# Designing a minibinder against a DUF2190 family protein

A tyrosine on one of the target's strands, offering both a ring to pack against and a hydroxyl for hydrogen bonding, lay between the two helices of the starting binder. The target was a DUF2190 family protein, or possibly one domain of it, and the binder had 65 residues.

Target: MATVYSTAYNSIYQAVPSSLARANEIGGRVRVAYGVYEASSLASGDVINMFRLPQGARIIEGSLSHDALGSSTTLAVGHAAYTNSGGTAVGADGTHFKAAAASTSATGSVAVANTLALGKFELVDLDQEVKDNGFDVTVSMGGAAGTGTIALVMYYVVD

Starting binder: DDEERRRRIIEELREAIREAQQQFQQNKGNKNSDDGSGADIAQIIRITARILQRYGIEVDVVQSS

A model of the two together, with the target as the first chain:
Amino acid sequence: MATVYSTAYNSIYQAVPSSLARANEIGGRVRVAYGVYEASSLASGDVINMFRLPQGARIIEGSLSHDALGSSTTLAVGHAAYTNSGGTAVGADGTHFKAAAASTSATGSVAVANTLALGKFELVDLDQEVKDNGFDVTVSMGGAAGTGTIALVMYYVVD
Amino acid sequence: DDEERRRRIIEELREAIREAQQQFQQNKGNKNSDDGSGADIAQIIRITARILQRYGIEVDVVQSS
């Protein structure tokens, strides 16, 4: 009989003797940002700013939940335009975390950026010198106008 | 190398969070069909916090203002 462990379990407990040492490595906390939007005939092409992530955040994963929003509707998850720390403009990318996918049926939890597409442990890398610079996480409505509740969770750590 | 080790730790936390999401999906499939929005978000966060607590990691919900 053999005991097997998840990859996360093995790295946390077997590489570091105590959880305190591991906690110090990542600040001991995972932060959660979330937003909820009550759509009422939200037009195709409209963008919801769900929440803002701080400079230095390292995005781990997220979860998108929504009602059945109507025939032909889609939702995508991405970010608004920002200026990075090198002074370079980064354009909005409404599908950065999740490509547009059907929202015609209710879902209680859909992984944001399906794990392969997210593959990135995105560092929020903002130019602190630009006034009103922010990393705004967005949900984009597509296909048709949608009605219903849309919710998004993202998990991140801050160095 | 510190940045690389930090990246690996974050990858492992991501896998733990995915485990929580899978557990949430199993619970939903085993039971009722709650509404799809607010209750689900709270439950997903609760399950995730429980799993991460096993690793000594606290989950803070950041309030937007």
């Amino acid at each position: 009989m053999a005991t097997v462990y998840s990859t996360a379990y093995n790295s946390i407990y077997q590489a570091v003797p105590s959880s305190l040492a591991r906690a110090n490595e990542i600040g001991g906390r995972v932060r959660v940002a979330y937003g909820v939007y009550e759509a009422s005939s939200l037009a195709s092409g409209d963008v919801i700013n769900m929440f803002r992530l701080p400079q230095g955040a390292r995005i781990i994963e997220g979860s998108l939940s929504h009602d059945a929003l109507g025939s032909s509707t889609t939702l995508a998850v991405g970010h608004a335009a920002y200026t990075n720390s090198g002074g370079t403009a980064v354009g909005a990318d409404g599908t950065h975390f999740k490509a547009a996918a059907a929202s015609t049926s209710a879902t209680g939890s859909v992984a944001v950026a399906n794990t392969l597409a997210l593959g990135k442990f995105e560092l929020v890398d903002l130019d602190q010198e630009v006034k009103d610079n922010g990393f705004d996480v967005t949900v984009s409505m597509g296909g048709a106008a949608g009605t219903g509740t849309i919710a998004l969770v993202m998990y991140y750590v801050v160095d | 190398d510190d940045e690389e080790r930090r990246r690996r730790i974050i990858e492992e936390l991501r896998e733990a969070i995915r485990e929580a999401q899978q557990q949430f999906q199993q619970n939903k499939g085993n039971k009722n069909s709650d509404d799809g929005s607010g209750a689900d978000i709270a439950q997903i966060i609760r399950i995730t916090a429980r799993i991460l607590q096993r690793y000594g990691i606290e989950v803070d919900v950041v309030q937007s203002s």

That tyrosine was the target's Y155. The binder's first helix ran past target I26 and I60, its second crossed V32 and V153, and a short binder strand paired with the backbone of target V30 and V32.

All structures and binding effects here came from prediction, with none measured in a laboratory. Each step altered the baseline, meaning the best design up to that point.

## Step 1: I10A+E19Q+Q25E

Introducing I10A+E19Q+Q25E gave far looser predicted binding, with no reliable pose. In the first helix, I10 had packed against target R58, F121 and V157, Q25 had hydrogen-bonded to the target's S109 backbone, and E19 had only grazed its S6. Lost hydrophobic bulk at position 10 was a plausible cause, but the changes were not separated.

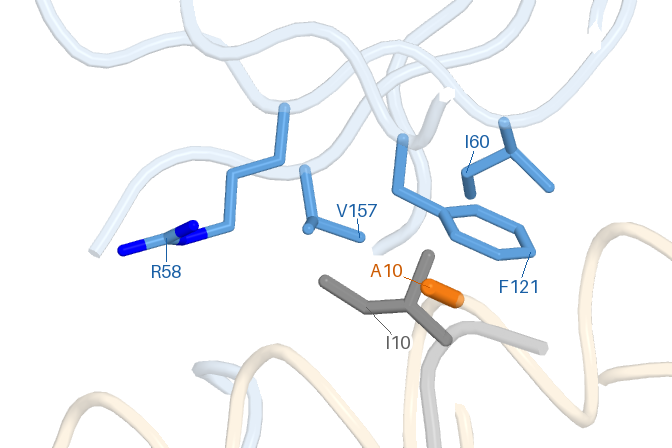
I10A near target R58, I60, F121 and V157, with the old side chain gray, the new one orange and target residues blue. Each close-up shows one of several predicted models, with close polar atoms joined by dashes; the description keeps to bonds found in a majority of the models.

## Step 2: I17G

The I17G variant's predicted affinity fell sharply, and it found no dependable placement. I17 had rested on target I60, E61 and Y155. Glycine offers no side chain for such packing and tends to destabilize helices, and either effect may have mattered.

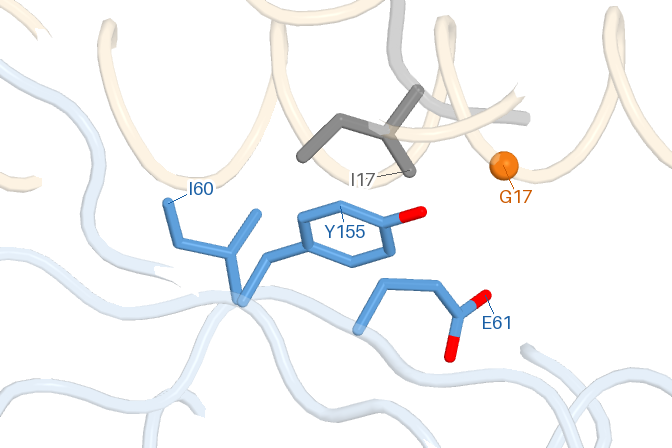
I17G beside target I60, E61 and Y155.

## Step 3: R6Q

R6Q made the binder looser than the baseline in the prediction. R6, early in the first helix, had formed a salt bridge with target D159 despite the nearby positive charge of target R58. Glutamine packed on target I26 instead, the pose shifted, and binder E3 lost its salt bridge to R58. Arginine's attraction apparently outweighed its repulsion.

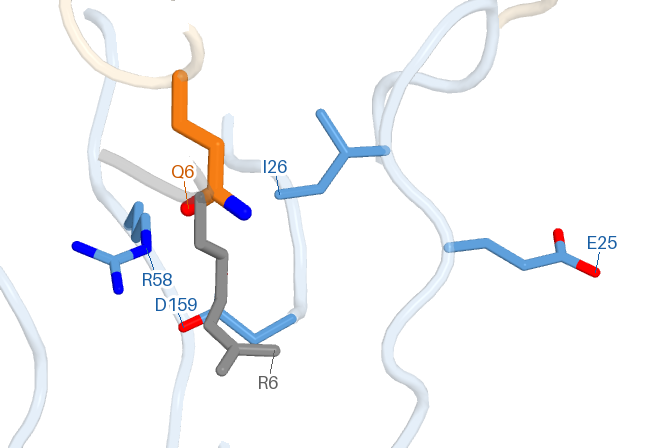
R6Q with target E25, I26, R58 and D159.

## Step 4: S37A

With S37A, we saw tighter predicted binding, and it became the baseline. This second-helix serine had hydrogen-bonded to target D67 and touched T149. Alanine packed against target S65, H66 and T149, while binder I41 gained contact with target L152. A small nonpolar group seemingly fitted better than a hydroxyl, which is costly to strip of water.

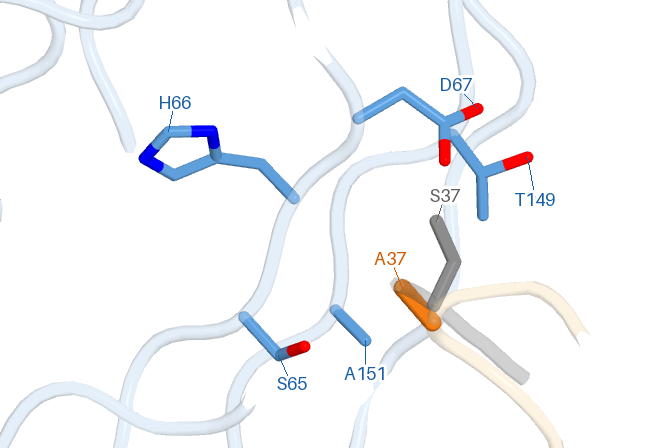
S37A among target S65, H66, D67 and T149.

## Step 5: I45A

The I45A variant's computed affinity dropped steeply, leaving no trustworthy pose. From the second helix, I45 had covered target V32 and V153. Alanine was probably too short to reach these valines and shield them from water.

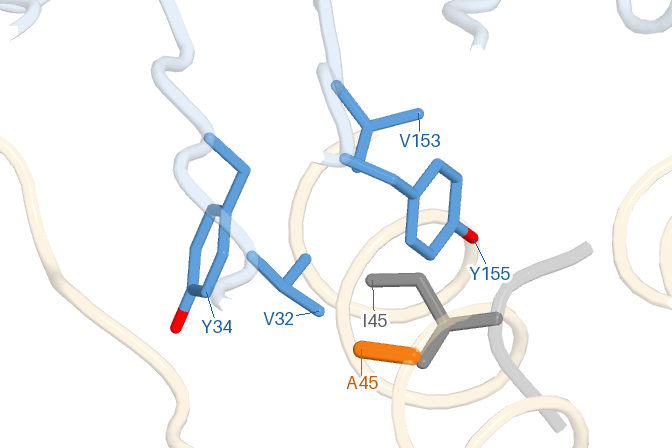
I45A facing target V32 and V153.

## Step 6: Y55F

Y55F left the binder neither tighter nor looser in the model, and was not kept. In this baseline, Y55 of the second helix had no lasting target contact, and phenylalanine only brushed target Y13. Although the pose shifted, the hydroxyl appeared dispensable.

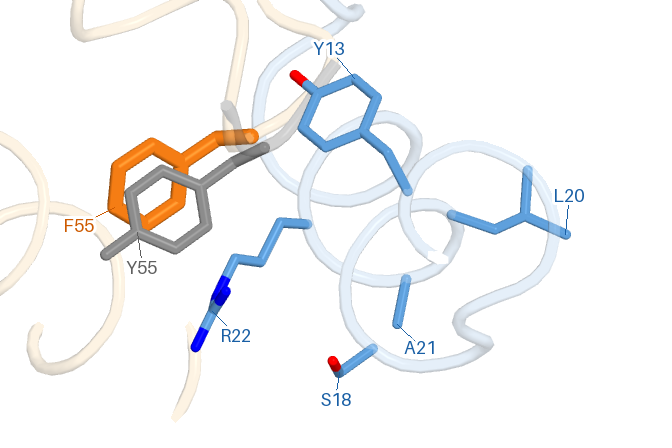
Y55F near target Y13, L20 and R22.

## Step 7: I10D+R14Y+V59E

Introducing I10D+R14Y+V59E produced much looser predicted binding and no credible pose. I10 had packed on target I60 and V157, R14 had hydrogen-bonded to the target's I60 backbone, and V59, on the binder's strand, had skimmed target V30 and V32. Placing acids against nonpolar surfaces was probably costly, though no single change could be blamed.

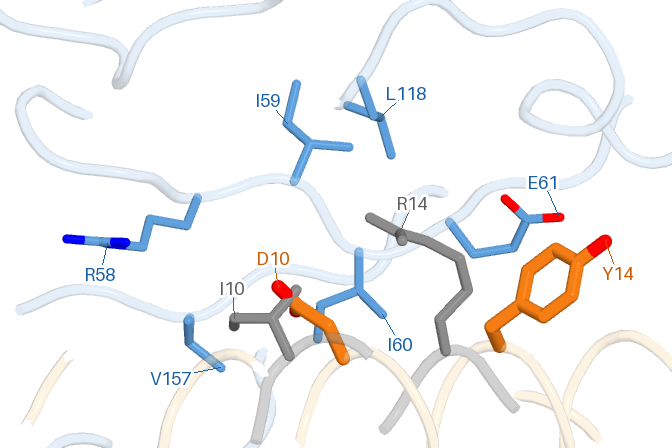
R14Y and I10D around target R58, I60, L118 and V157.

## Step 8: E12A+R14Q

The E12A+R14Q variant's predicted affinity decreased. Neither E12 nor A12 made a persistent target contact, and Q14 kept the arginine's packing and backbone hydrogen bond at target I60. The contacts therefore did not explain the loss.

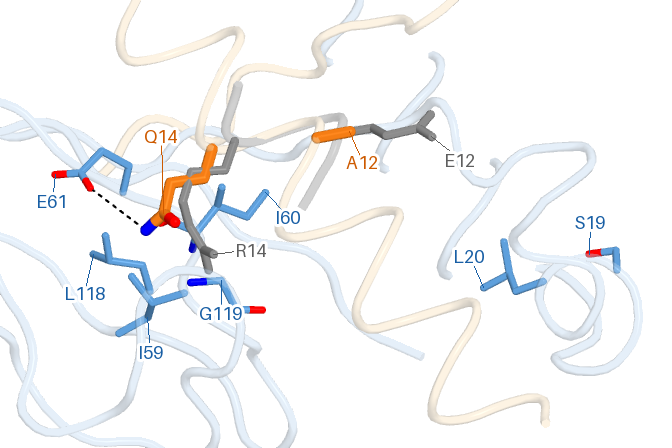
R14Q and E12A with target S19, L20, I60 and E61.

## Step 9: L13I

L13I made no clear difference to modelled binding, so the baseline stood. Both isomers packed from the first helix onto target V30 and I60. The pose moved and other contacts changed, but this patch seemed to accept either branching pattern.

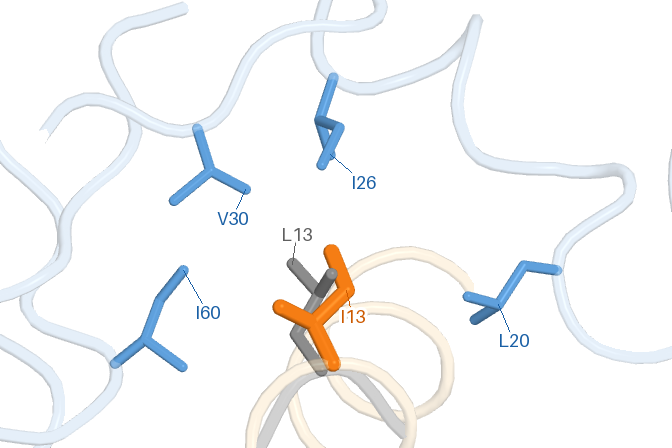
L13I against target I26, V30 and I60.

## Step 10: E12D+I45T

With E12D+I45T, we saw looser predicted binding. D12 gained a hydrogen bond to target S19, but T45 made only glancing contact with target V153 and Y155, where isoleucine had packed on V32 and V153. Step 5 suggested that the smaller, more polar residue at 45 was responsible, although E12D was not tested alone.

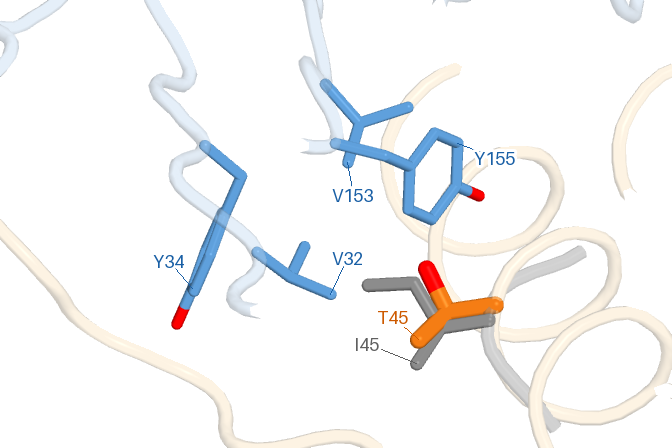
I45T beside target V32, V153 and Y155.

## Step 11: G38R

The G38R variant's predicted affinity increased, and the change was carried forward. Glycine in the second helix had scarcely reached target V36 and T149. Arginine packed on V36 and formed a salt bridge with target E38, its long chain and charged tip apparently suiting this pair. Binder Q63 and S64 also gained contacts, with target Y34 and F51 respectively.

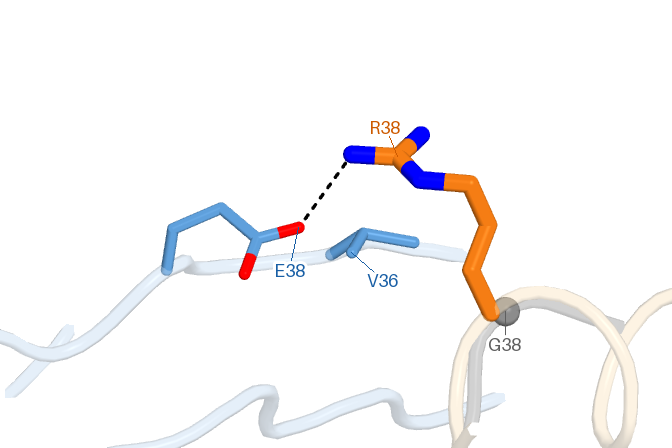
G38R with target V36 and E38.

## Step 12: E11Y

E11Y left expected binding about level with the baseline, and was set aside. This first-helix glutamate had just grazed target G119, and tyrosine found no stable partner. The ring presumably added little because it had nothing to settle against.

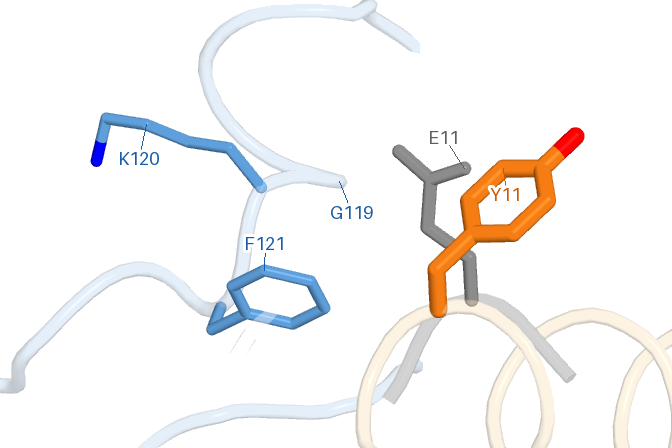
E11Y near target G119, K120 and F121.

## Step 13: I41M+D60E+Q63E

Introducing I41M+D60E+Q63E gave tighter predicted binding and a new baseline. In the second helix, M41 kept contact with target Y34, A151 and V153, exchanging S65 and L152 for V36. On the binder's strand, E60 preserved the backbone pairing and the salt bridge to target R29, and added packing against that arginine. E63 lost the glutamine's hydrogen bond to target Y34. The longer side chains at 41 and 60 may have fitted better, but the gain belonged to the set.

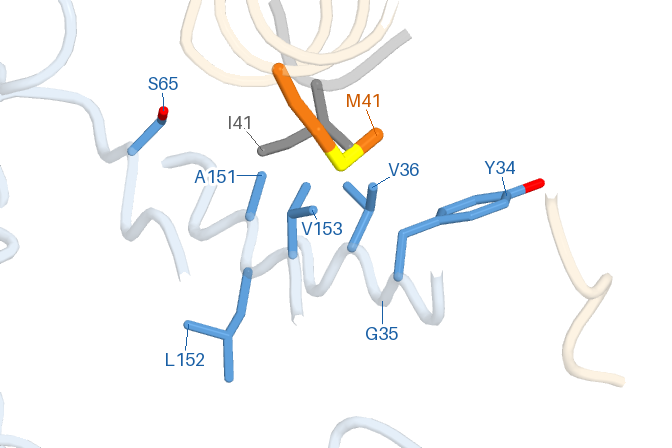
I41M among target Y34, V36, A151 and V153.

## Step 14: I9V+R14M+V62L

The I9V+R14M+V62L variant's computed affinity decreased greatly, and its pose shifted. V9 lost the isoleucine's packing on target R22, E25 and I26. M14 touched target I60, but its side chain could not donate the hydrogen bond to that backbone. L62 lost the valine's contact with target R31 and backbone pairing with V32. Any of these losses could have contributed.

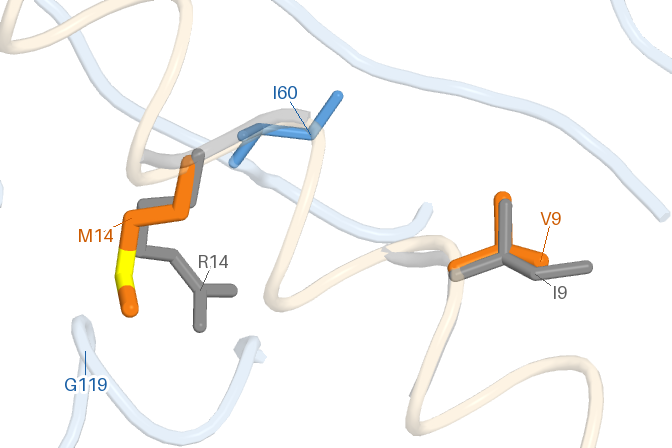
R14M and I9V, shown with target I60 and G119.

## Step 15: A20G+G29A

A20G+G29A made the binder tighter in the prediction, and both changes were kept. Neither first-helix position held a steady target contact before or after, so the contacts offered no explanation. An effect on the helix's shape or stability was possible.

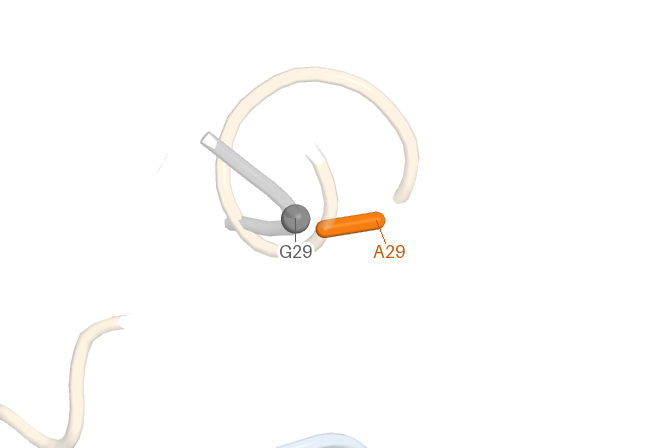
G29A, with no target residue close enough to be drawn.

## Step 16: R38M

With R38M, we saw far looser predicted binding, and the pose became uncertain. Arginine had packed on target V36 and paired with target E38. Methionine is also long but uncharged, suggesting that the charge mattered. Since earlier designs had managed with glycine here, methionine may also have been a poor fit in itself.

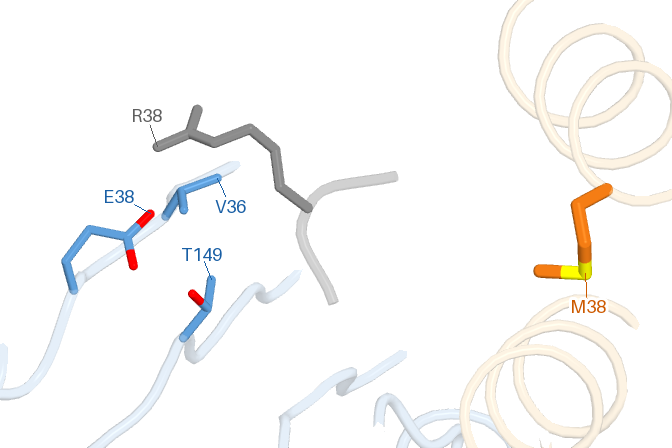
R38M near target V36, E38 and T149.

## The resulting design

The best design came from step 15 and carried A20G+G29A+S37A+G38R+I41M+D60E+Q63E. Its predicted binding was far stronger than the starting binder's, with a confidently modelled interface.

Final binder: DDEERRRRIIEELREAIREGQQQFQQNKANKNSDDGARADMAQIIRITARILQRYGIEVEVVESS

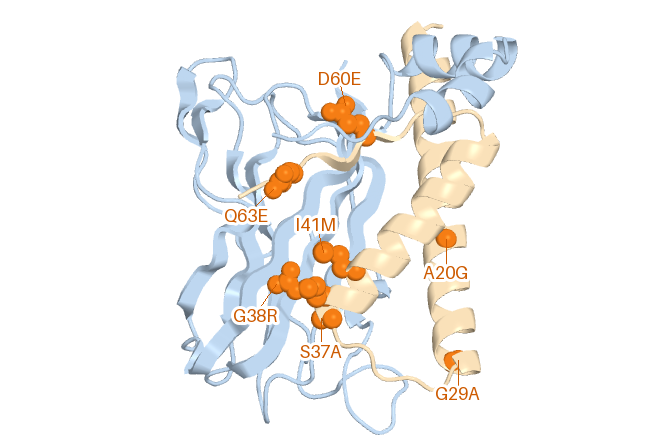
The whole final complex, with the target pale blue, the binder pale orange and side chains that differ from the start as orange spheres.

## What this target wants from a binder

The predictions favored substantial hydrophobic side chains over the target's strands. The clearest cases were binder I17, against target I60 and Y155, and binder I45, against target V32 and V153. Leucine and isoleucine served equally at binder position 13, while support for I9, I10 and M41 came from their contacts and from combined changes.

Around this core, the predictions favored alanine at binder position 37, arginine at 38 facing target E38, and arginine over glutamine at 6. The best design also retained R14's hydrogen bond to the target's I60 backbone, T48's to target Y155, and the strand pairing with target V30 and V32, flanked by binder acids at 58 and 60 facing target R29.

The changes to avoid, by these predictions, were shrinking the core side chains, removing the charge at binder position 38 and, less certainly, placing polar or acidic groups on the hydrophobic patches or disturbing the strand pairing. Aromatic substitutions at binder positions 11 and 55 brought no predicted benefit.